# Recognition of UbiC by a minibinder

The target was the putative chorismate–pyruvate lyase UbiC from Magnetococcus.

Target sequence: MQTPHFELVNGWKPAQNLRPEEVEETTLYETLIHTGSLTHYLQQLTASPTEVNLRQQSAMPSDEAPLQPLWPTALNLSAQTLLVRDAWLSSRGEIRVYAHSQIDWDHLDDEMRTRIRDGQVPLGGLFLAMGGKVYRDQLEVAQTHVSGLERVDQGALWCRRSLFTVDGKHIARILELFCSNVHVDPLD

Starting binder sequence: VKTVSLSEFIEILLMSKGTIIVWFEDDEDDENKLTVTVTIKDGDDEDTYTQTFDKDDDDLNLISAILF

Here is the predicted structure of the unmutated complex.
Amino acid sequence: MQTPHFELVNGWKPAQNLRPEEVEETTLYETLIHTGSLTHYLQQLTASPTEVNLRQQSAMPSDEAPLQPLWPTALNLSAQTLLVRDAWLSSRGEIRVYAHSQIDWDHLDDEMRTRIRDGQVPLGGLFLAMGGKVYRDQLEVAQTHVSGLERVDQGALWCRRSLFTVDGKHIARILELFCSNVHVDPLD
Amino acid sequence: VKTVSLSEFIEILLMSKGTIIVWFEDDEDDENKLTVTVTIKDGDDEDTYTQTFDKDDDDLNLISAILF
């Protein structure tokens, strides 16, 4: 599985500073600035379920995590181990977003991981024990060229990055590449 | 369709290696509730799980970090 390479066309800016005139299509603009779940928002746009097709998922040392040049200091994660996931988000038969997340894995110690393998403590329960208020922050947008992804349009594409926090602790950073500069809906 | 505990729901999402089909529904009786239904496809196997959240729930925000 090839790691995609991103070559930015312009610098990152806060999504709230993105003007509608900068985006080719109104629906894409509205999606880029949306602060809630993209999986939920795509369902609202298409009146259809969102498919999340996992491309890869693995735990790795944070200094080996991909896409390092894309992450500013403001999105740094203090964890020594990250769960790295990427996926295609699609709806109504169209691939719409390449989504990539890196999630803090350190709160699990070796003893708890062994108990999870033995079925004693559910992994989901350990994430819930992080507690506190989970919040998306630092939402920024940029245009980029991409190589190493097969299911994206040619040319510069929009992407966004953001941070998830729990009570101020950085727990995940997310990159979302929009696979086309126009909303494609075969039956709209 | 199987209703599972929240921790089981999160674990299923994190351990999935295939396709997750996601559907959100407002609750018929309580407009502050949102039900998330996921269908996990792994080859020929297909399992469906559901969980209900308050719309302002931190647990729903955690699900959003996992499912995007």

All structures and binding effects described here were computed rather than measured, so however plausible they seem, they remain predictions.

## The binder's second helix and first strand

Round 1 changed Ala65 to Leu in the binder's second helix, and the model judged the result more likely to bind. Alanine had reached only the target's Phe164, whereas leucine also met Ile103, Ala172 and Ile174. The longer, branched side chain probably filled a hydrophobic recess that a methyl group had left largely empty. Leu65 was carried forward.

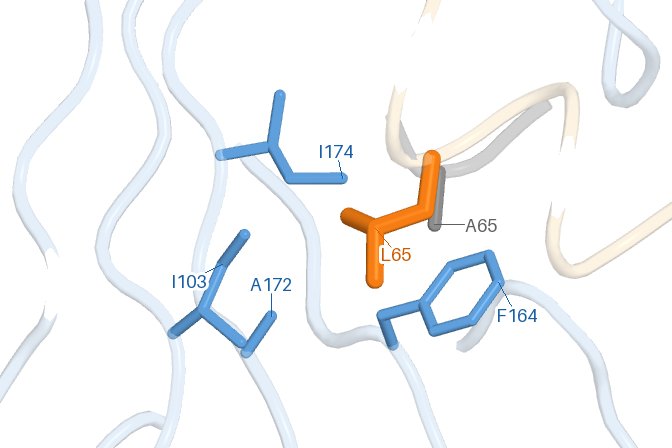
Ala65 to Leu beside the target's Ile103, Phe164, Ala172 and Ile174, with the old side chain gray, the new one orange and target residues blue. Here and below, any dashes link polar atoms that lie close in one sampled model; some don't hold up in repeat predictions, and the text doesn't count them.

Round 2 combined Ser7 to Leu in the first helix with Phe24 to Gln in the first strand. By the model, this design was less likely to bind than the best design so far, and both edits were dropped. Leu7 rested more fully on the target's Gly124 and Leu128. Gln24 gained a hydrogen bond to the target's Thr39 and stayed against His40, but gave up the ring's packing with Thr39 and Gln43. Losing that aromatic surface was a plausible cause, although neither edit was tested alone.

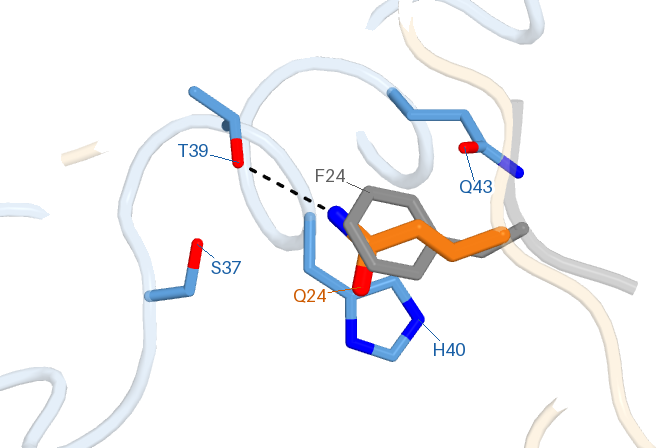
Phe24 to Gln, with the target's Ser37, Thr39, His40 and Gln43.

In round 3, Trp23 to His left the binder about as likely to bind, by the model, and was not kept. Tryptophan had spread across the target's Gln43, Ser48 and Pro49, while histidine retained only Pro49. Flat rings stack well against proline, so this may have been the contact that mattered most.

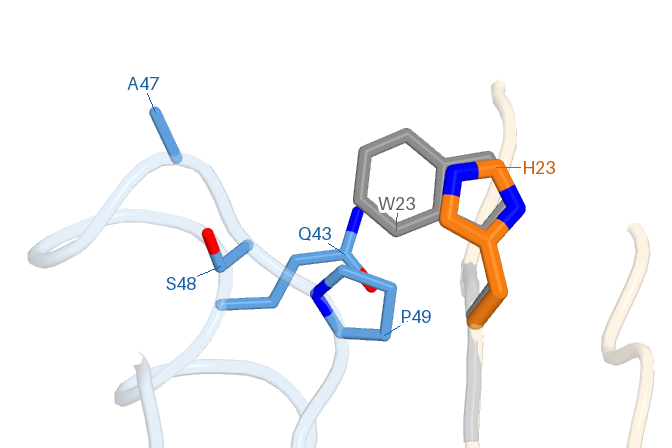
Trp23 to His, with the target's Gln43, Ser48 and Pro49.

Round 4 paired Phe24 to Tyr with Asp58 to Asn in the second helix, giving a design that the model rated more likely to bind. Tyrosine preserved the ring's contacts with the target's Thr39, His40 and Gln43 and added hydrogen bonds to Ser37 and Thr39. Asn58, now uncharged, stayed beside the target's Lys133 and remained hydrogen-bonded to the backbone of Val134. The binder's Ser64 also gained a bond to the backbone of the target's Ser37. The added hydroxyl offered an attractive explanation, but the credit belonged to the pair, and both edits joined Leu65 in the best design so far.

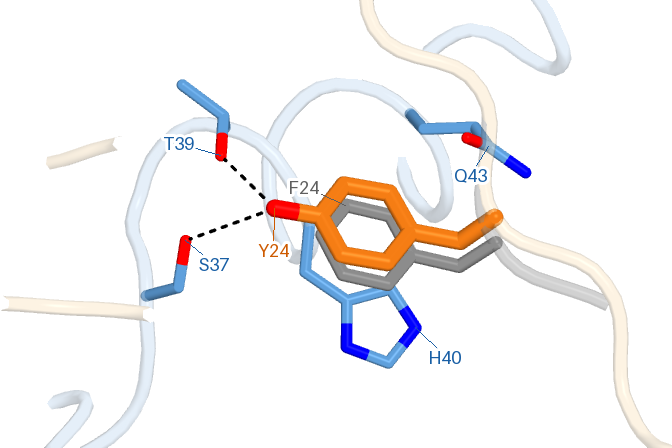
Phe24 to Tyr, with the target's Ser37, Thr39, His40 and Gln43.

Tyr24 to Trp followed in round 5 and lowered the modelled likelihood of binding. The indole lay against the target's Ser37, His40 and Gln43 and hydrogen-bonded to Thr39. However, it made no hydrogen bond to Ser37, and the binder's Ser64 lost its own bond to that residue. The broader ring seemed a poorer match for this polar site, and tyrosine stayed.

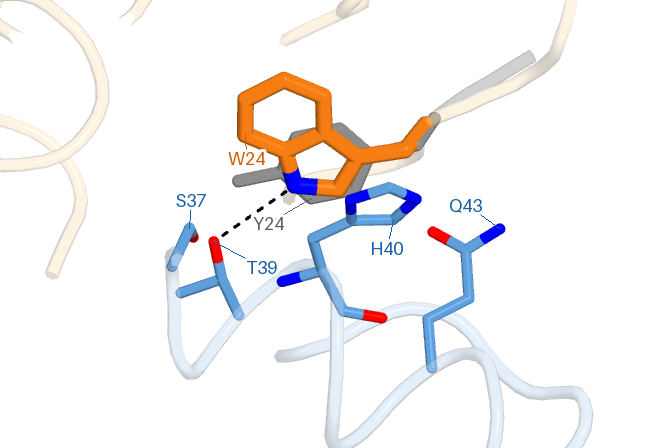
Tyr24 to Trp, with the target's Ser37, Thr39, His40 and Gln43.

## The binder's helices and C-terminus

Round 6 made two edits in the first helix, Ser7 to Asn and Glu11 to Asp, and the model found the design neither more nor less likely to bind. The old side chains had only grazed the target around Pro122 and Gly124. Both new ones sat closer, with Asn7 hydrogen-bonding to the backbone of the target's Gly125 and Asp11 to that of Leu123 and Gly124. Such bonds may merely replace bonds to water, for little net gain. Neither edit was retained.

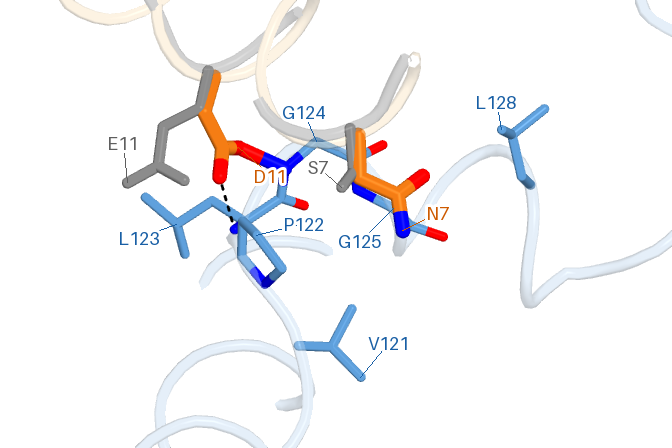
Ser7 to Asn and Glu11 to Asp, with the target's Pro122, Leu123, Gly124 and Gly125.

With Leu65 to Phe in round 7, the binder became less likely to bind, by the model. Leucine was then touching the target's Ile103 and Phe164, and the ring extended this to Ser101, Ala172 and Ile174. Yet the backbone bond from position 65 to the target's Arg85 disappeared, as did the bonds from the binder's Ser64 and Leu67 to the target's Ser37 and Thr39. The recess apparently had room for more than alanine but could not take phenylalanine without disturbing its neighbours. Leucine was kept.

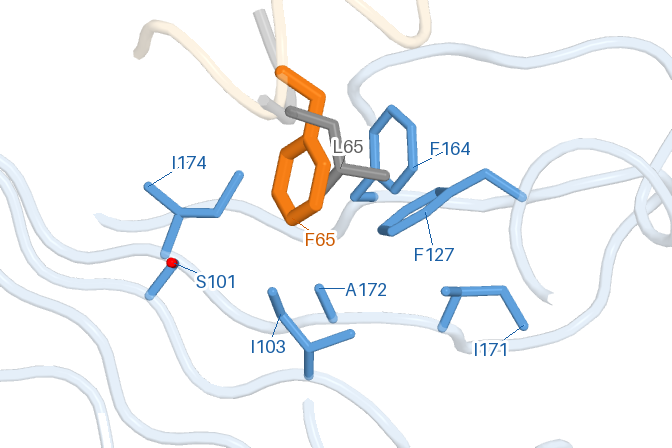
Leu65 to Phe, with the target's Ser101, Ile103, Phe164, Ala172 and Ile174.

Round 8 brought together Ile21 to Val in the first strand and Phe68 to Tyr at the C-terminus. The model considered this design less likely to bind, so it was set aside. Position 21 exchanged contact with the target's Glu51 for Pro49. Phe68 had occupied a largely hydrophobic pocket formed by the target's Val52, Arg85, Ala87, Leu89 and Ala99. Tyrosine kept Leu89 and Ala99 but shifted toward Ile174 and Glu176, hydrogen-bonding to the latter and losing the backbone bond to Leu38. Satisfying the hydroxyl may have pulled the residue out of place, though the valine could also have contributed.

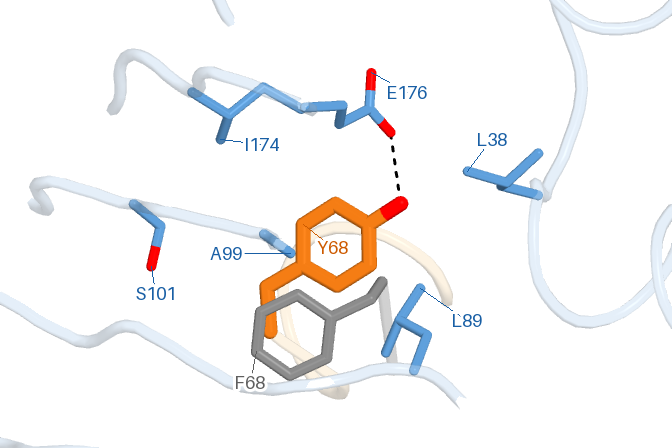
Phe68 to Tyr, with the old binder laid onto the new pose, near the target's Leu38, Leu89, Ala99, Ile174 and Glu176.

Leu34 to Met in the second strand and Phe68 to Leu made up round 9, and together they reduced the predicted chance of binding. Methionine lay against the target's His40 just as leucine had. Leu68 made backbone bonds to the target's Ser37, Leu38 and Thr39, but its side chain reached only Ala99 and Ile174. An underfilled pocket was the likelier explanation, although the pairing left this uncertain. Both edits were discarded.

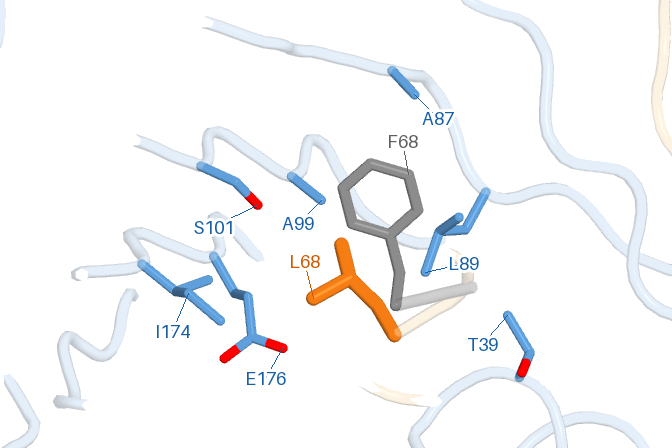
Phe68 to Leu, with the target's Thr39, Ala87, Leu89, Ala99 and Ile174.

## The binder's first helix and the strand that follows

Round 10 changed Ser7 to Glu, which made no appreciable difference to the modelled likelihood of binding. Glutamate lay along the target's Gly124 and Gly125, where serine had made only glancing contact with Pro122 and Gly124. Glycines offer a carboxylate no complementary charge, which may explain the indifference. Serine remained.

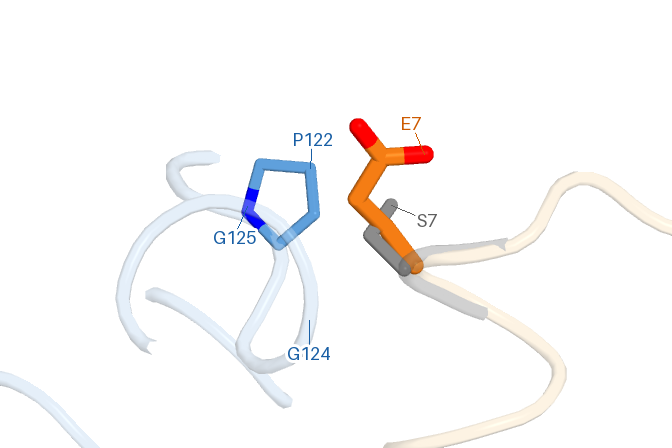
Ser7 to Glu, with the target's Pro122, Gly124 and Gly125.

Round 11 took Glu11 to Asp on its own, and the model found the binder about as likely to bind as before. The shorter acid again nestled against the target's Pro122 and Leu123 and hydrogen-bonded to the backbone of Leu123 and Gly124. As in round 6, these closer contacts brought no evident benefit, and the edit was not adopted.

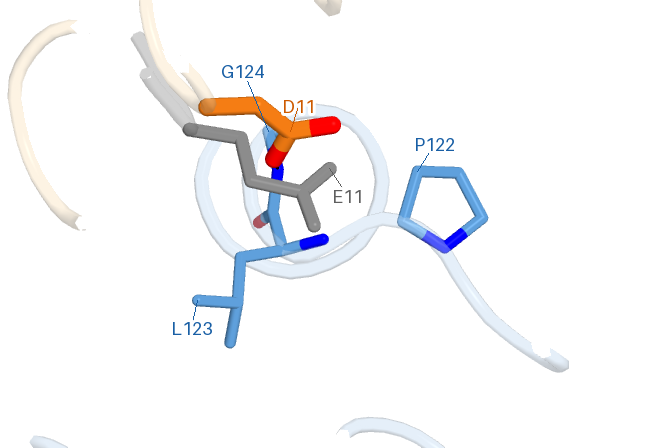
Glu11 to Asp, with the target's Pro122, Leu123 and Gly124.

After Trp23 to Leu in round 12, the design was less likely to bind, by the model. Leucine only brushed the target's Gln43 and Pro49, leaving the surface that tryptophan had covered mostly bare. Since histidine had held on to Pro49 and been tolerated, the position seemed to need a flat ring more than it needed hydrophobicity. Tryptophan stayed.

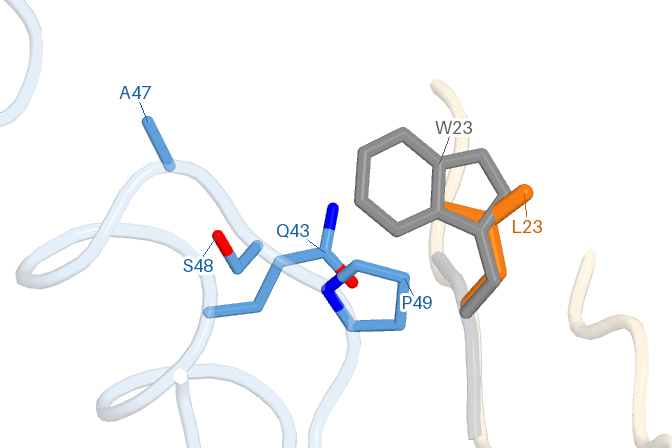
Trp23 to Leu, with the target's Gln43, Ser48 and Pro49.

Round 13 trimmed Met15 to Ala in the first helix, leaving the predicted chance of binding essentially unchanged. Both side chains only skimmed the target's Gln57, so methionine probably had little to contribute there. The edit was not carried forward.

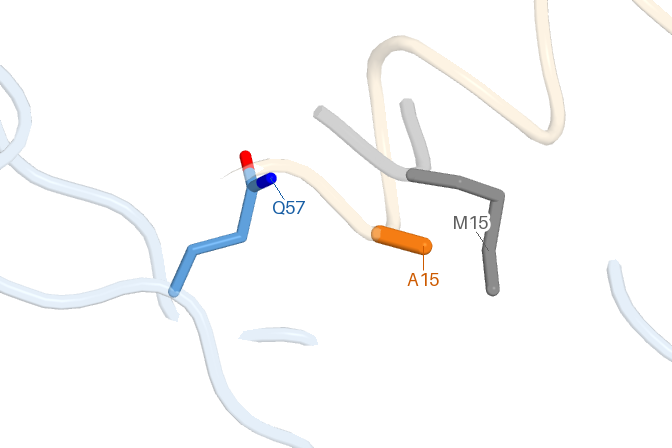
Met15 to Ala, with the target's Gln57.

Val22 to Gln, in round 14, made the binder far less likely to bind, by the model, and was rejected. The backbone pairing with the target's Thr50 survived, and glutamine added a hydrogen bond and close contact with Thr39. Farther along, however, the binder's Gly18 and Ser16 lost their bonds to the target's Leu54 and Gln57. Valine is compact and favors a strand, so a long polar replacement may have unsettled the pairing between the proteins. Similar losses accompanied milder declines, though, so the contacts did not fully explain the size of this one.

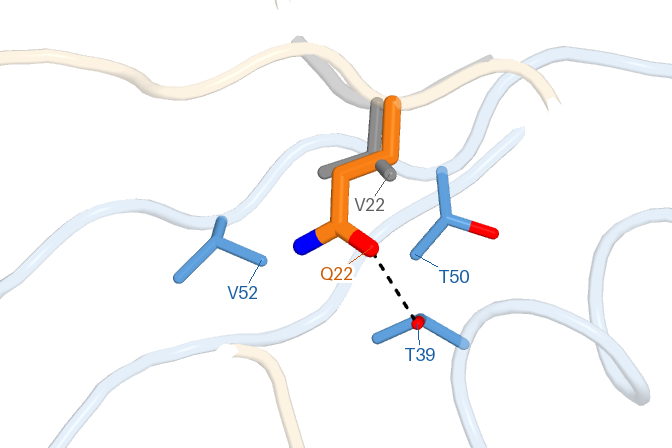
Val22 to Gln, with the target's Thr39, Thr50 and Val52.

## The binder's contacts near the target's Gly124 and Thr39

Round 15 changed Ser7 to Ala, and the model saw no real change in the likelihood of binding. Alanine sat a little more snugly against the target's Pro122 and Gly124. With serine, glutamate and alanine all faring alike, position 7 appeared to lie on a permissive rim of the interface. The best design so far kept its serine.

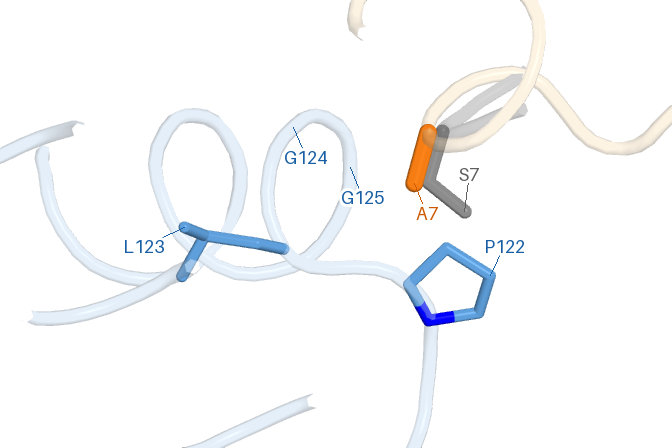
Ser7 to Ala, with the target's Pro122 and Gly124.

In round 16, the single edit Phe68 to Asn produced a design that the model judged less likely to bind. Asparagine's backbone bonded to the target's Ser37, Leu38 and Thr39, but all of the ring's packing with Val52, Arg85, Ala87, Leu89 and Ala99 was gone. Extra backbone bonds apparently could not make up for an empty pocket, in keeping with the leucine variant of round 9. Phenylalanine was retained.

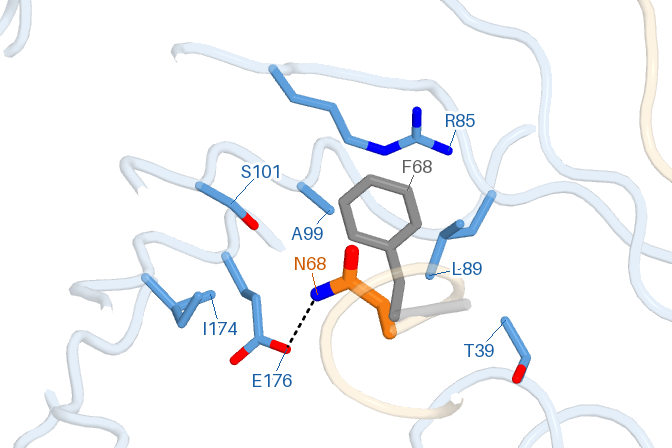
Phe68 to Asn, with the target's Thr39, Arg85, Leu89 and Ala99.

Round 17 changed Tyr24 to Leu, and binding became far less likely, by the model. Leucine still touched the target's His40 and Gln43 and kept its backbone bond to Gln43, but it lost both the contact with Thr39 and the side-chain hydrogen bonds to Ser37 and Thr39. Taken with the other variants, this suggested a site suited to a six-membered ring with a polar tip. Tyrosine stayed.

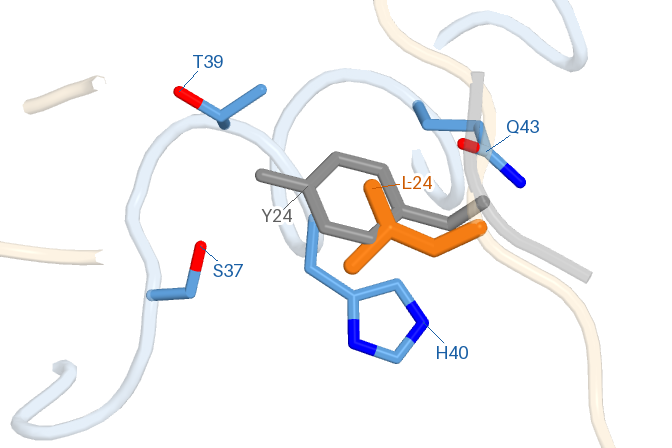
Tyr24 to Leu, with the target's Ser37, Thr39, His40 and Gln43.

## The interface as a whole

The best design overall came from round 4 and carried Ala65 to Leu, Phe24 to Tyr and Asp58 to Asn. The model rated it far more likely to bind than the starting binder and was confident in its interface.

Final binder sequence: VKTVSLSEFIEILLMSKGTIIVWYEDDEDDENKLTVTVTIKDGDDEDTYTQTFDKDDNDLNLISLILF

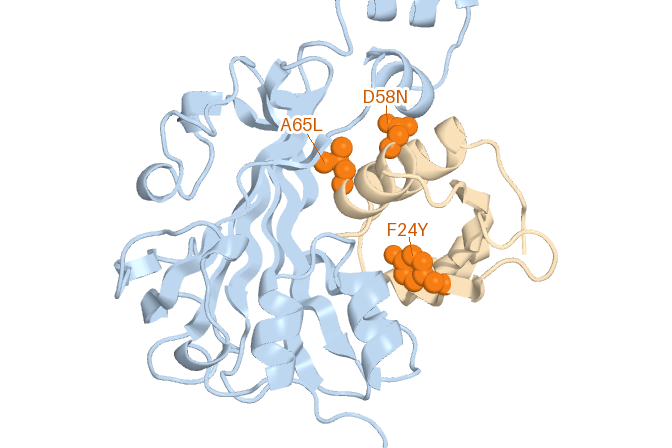
The whole final complex, with the target pale blue, the binder pale orange and the side chains that differ from the start shown as orange spheres.

The predictions favored a binder whose Gly18, Ile20 and Val22 paired backbone to backbone with the target's Leu54, Val52 and Thr50, with compact valine at position 22. Next along the binder, position 23 was best served by a flat ring against the target's Pro49, and position 24 by tyrosine, lying on His40 and Gln43 while hydrogen-bonding to Ser37 and Thr39. Near the binder's C-terminus, they favored a medium-sized hydrophobe at 65 against the target's Ile103 and Phe164, and phenylalanine at 68 in the pocket around Ala87, Leu89 and Ala99. Asparagine at 58 was supported only in company with Tyr24, while binder positions 7, 11 and 15 tolerated the single edits tried there.

The choices to avoid, on these predictions, were glutamine at 22, leucine at 23, leucine or tryptophan at 24, phenylalanine at 65 and asparagine at 68. Glutamine at 24 and tyrosine or leucine at 68 were also suspect, though tested only alongside other edits. Overall, the model preferred side chains that fitted their sites while preserving the surrounding backbone bonds, and added contacts alone did not ensure a better design.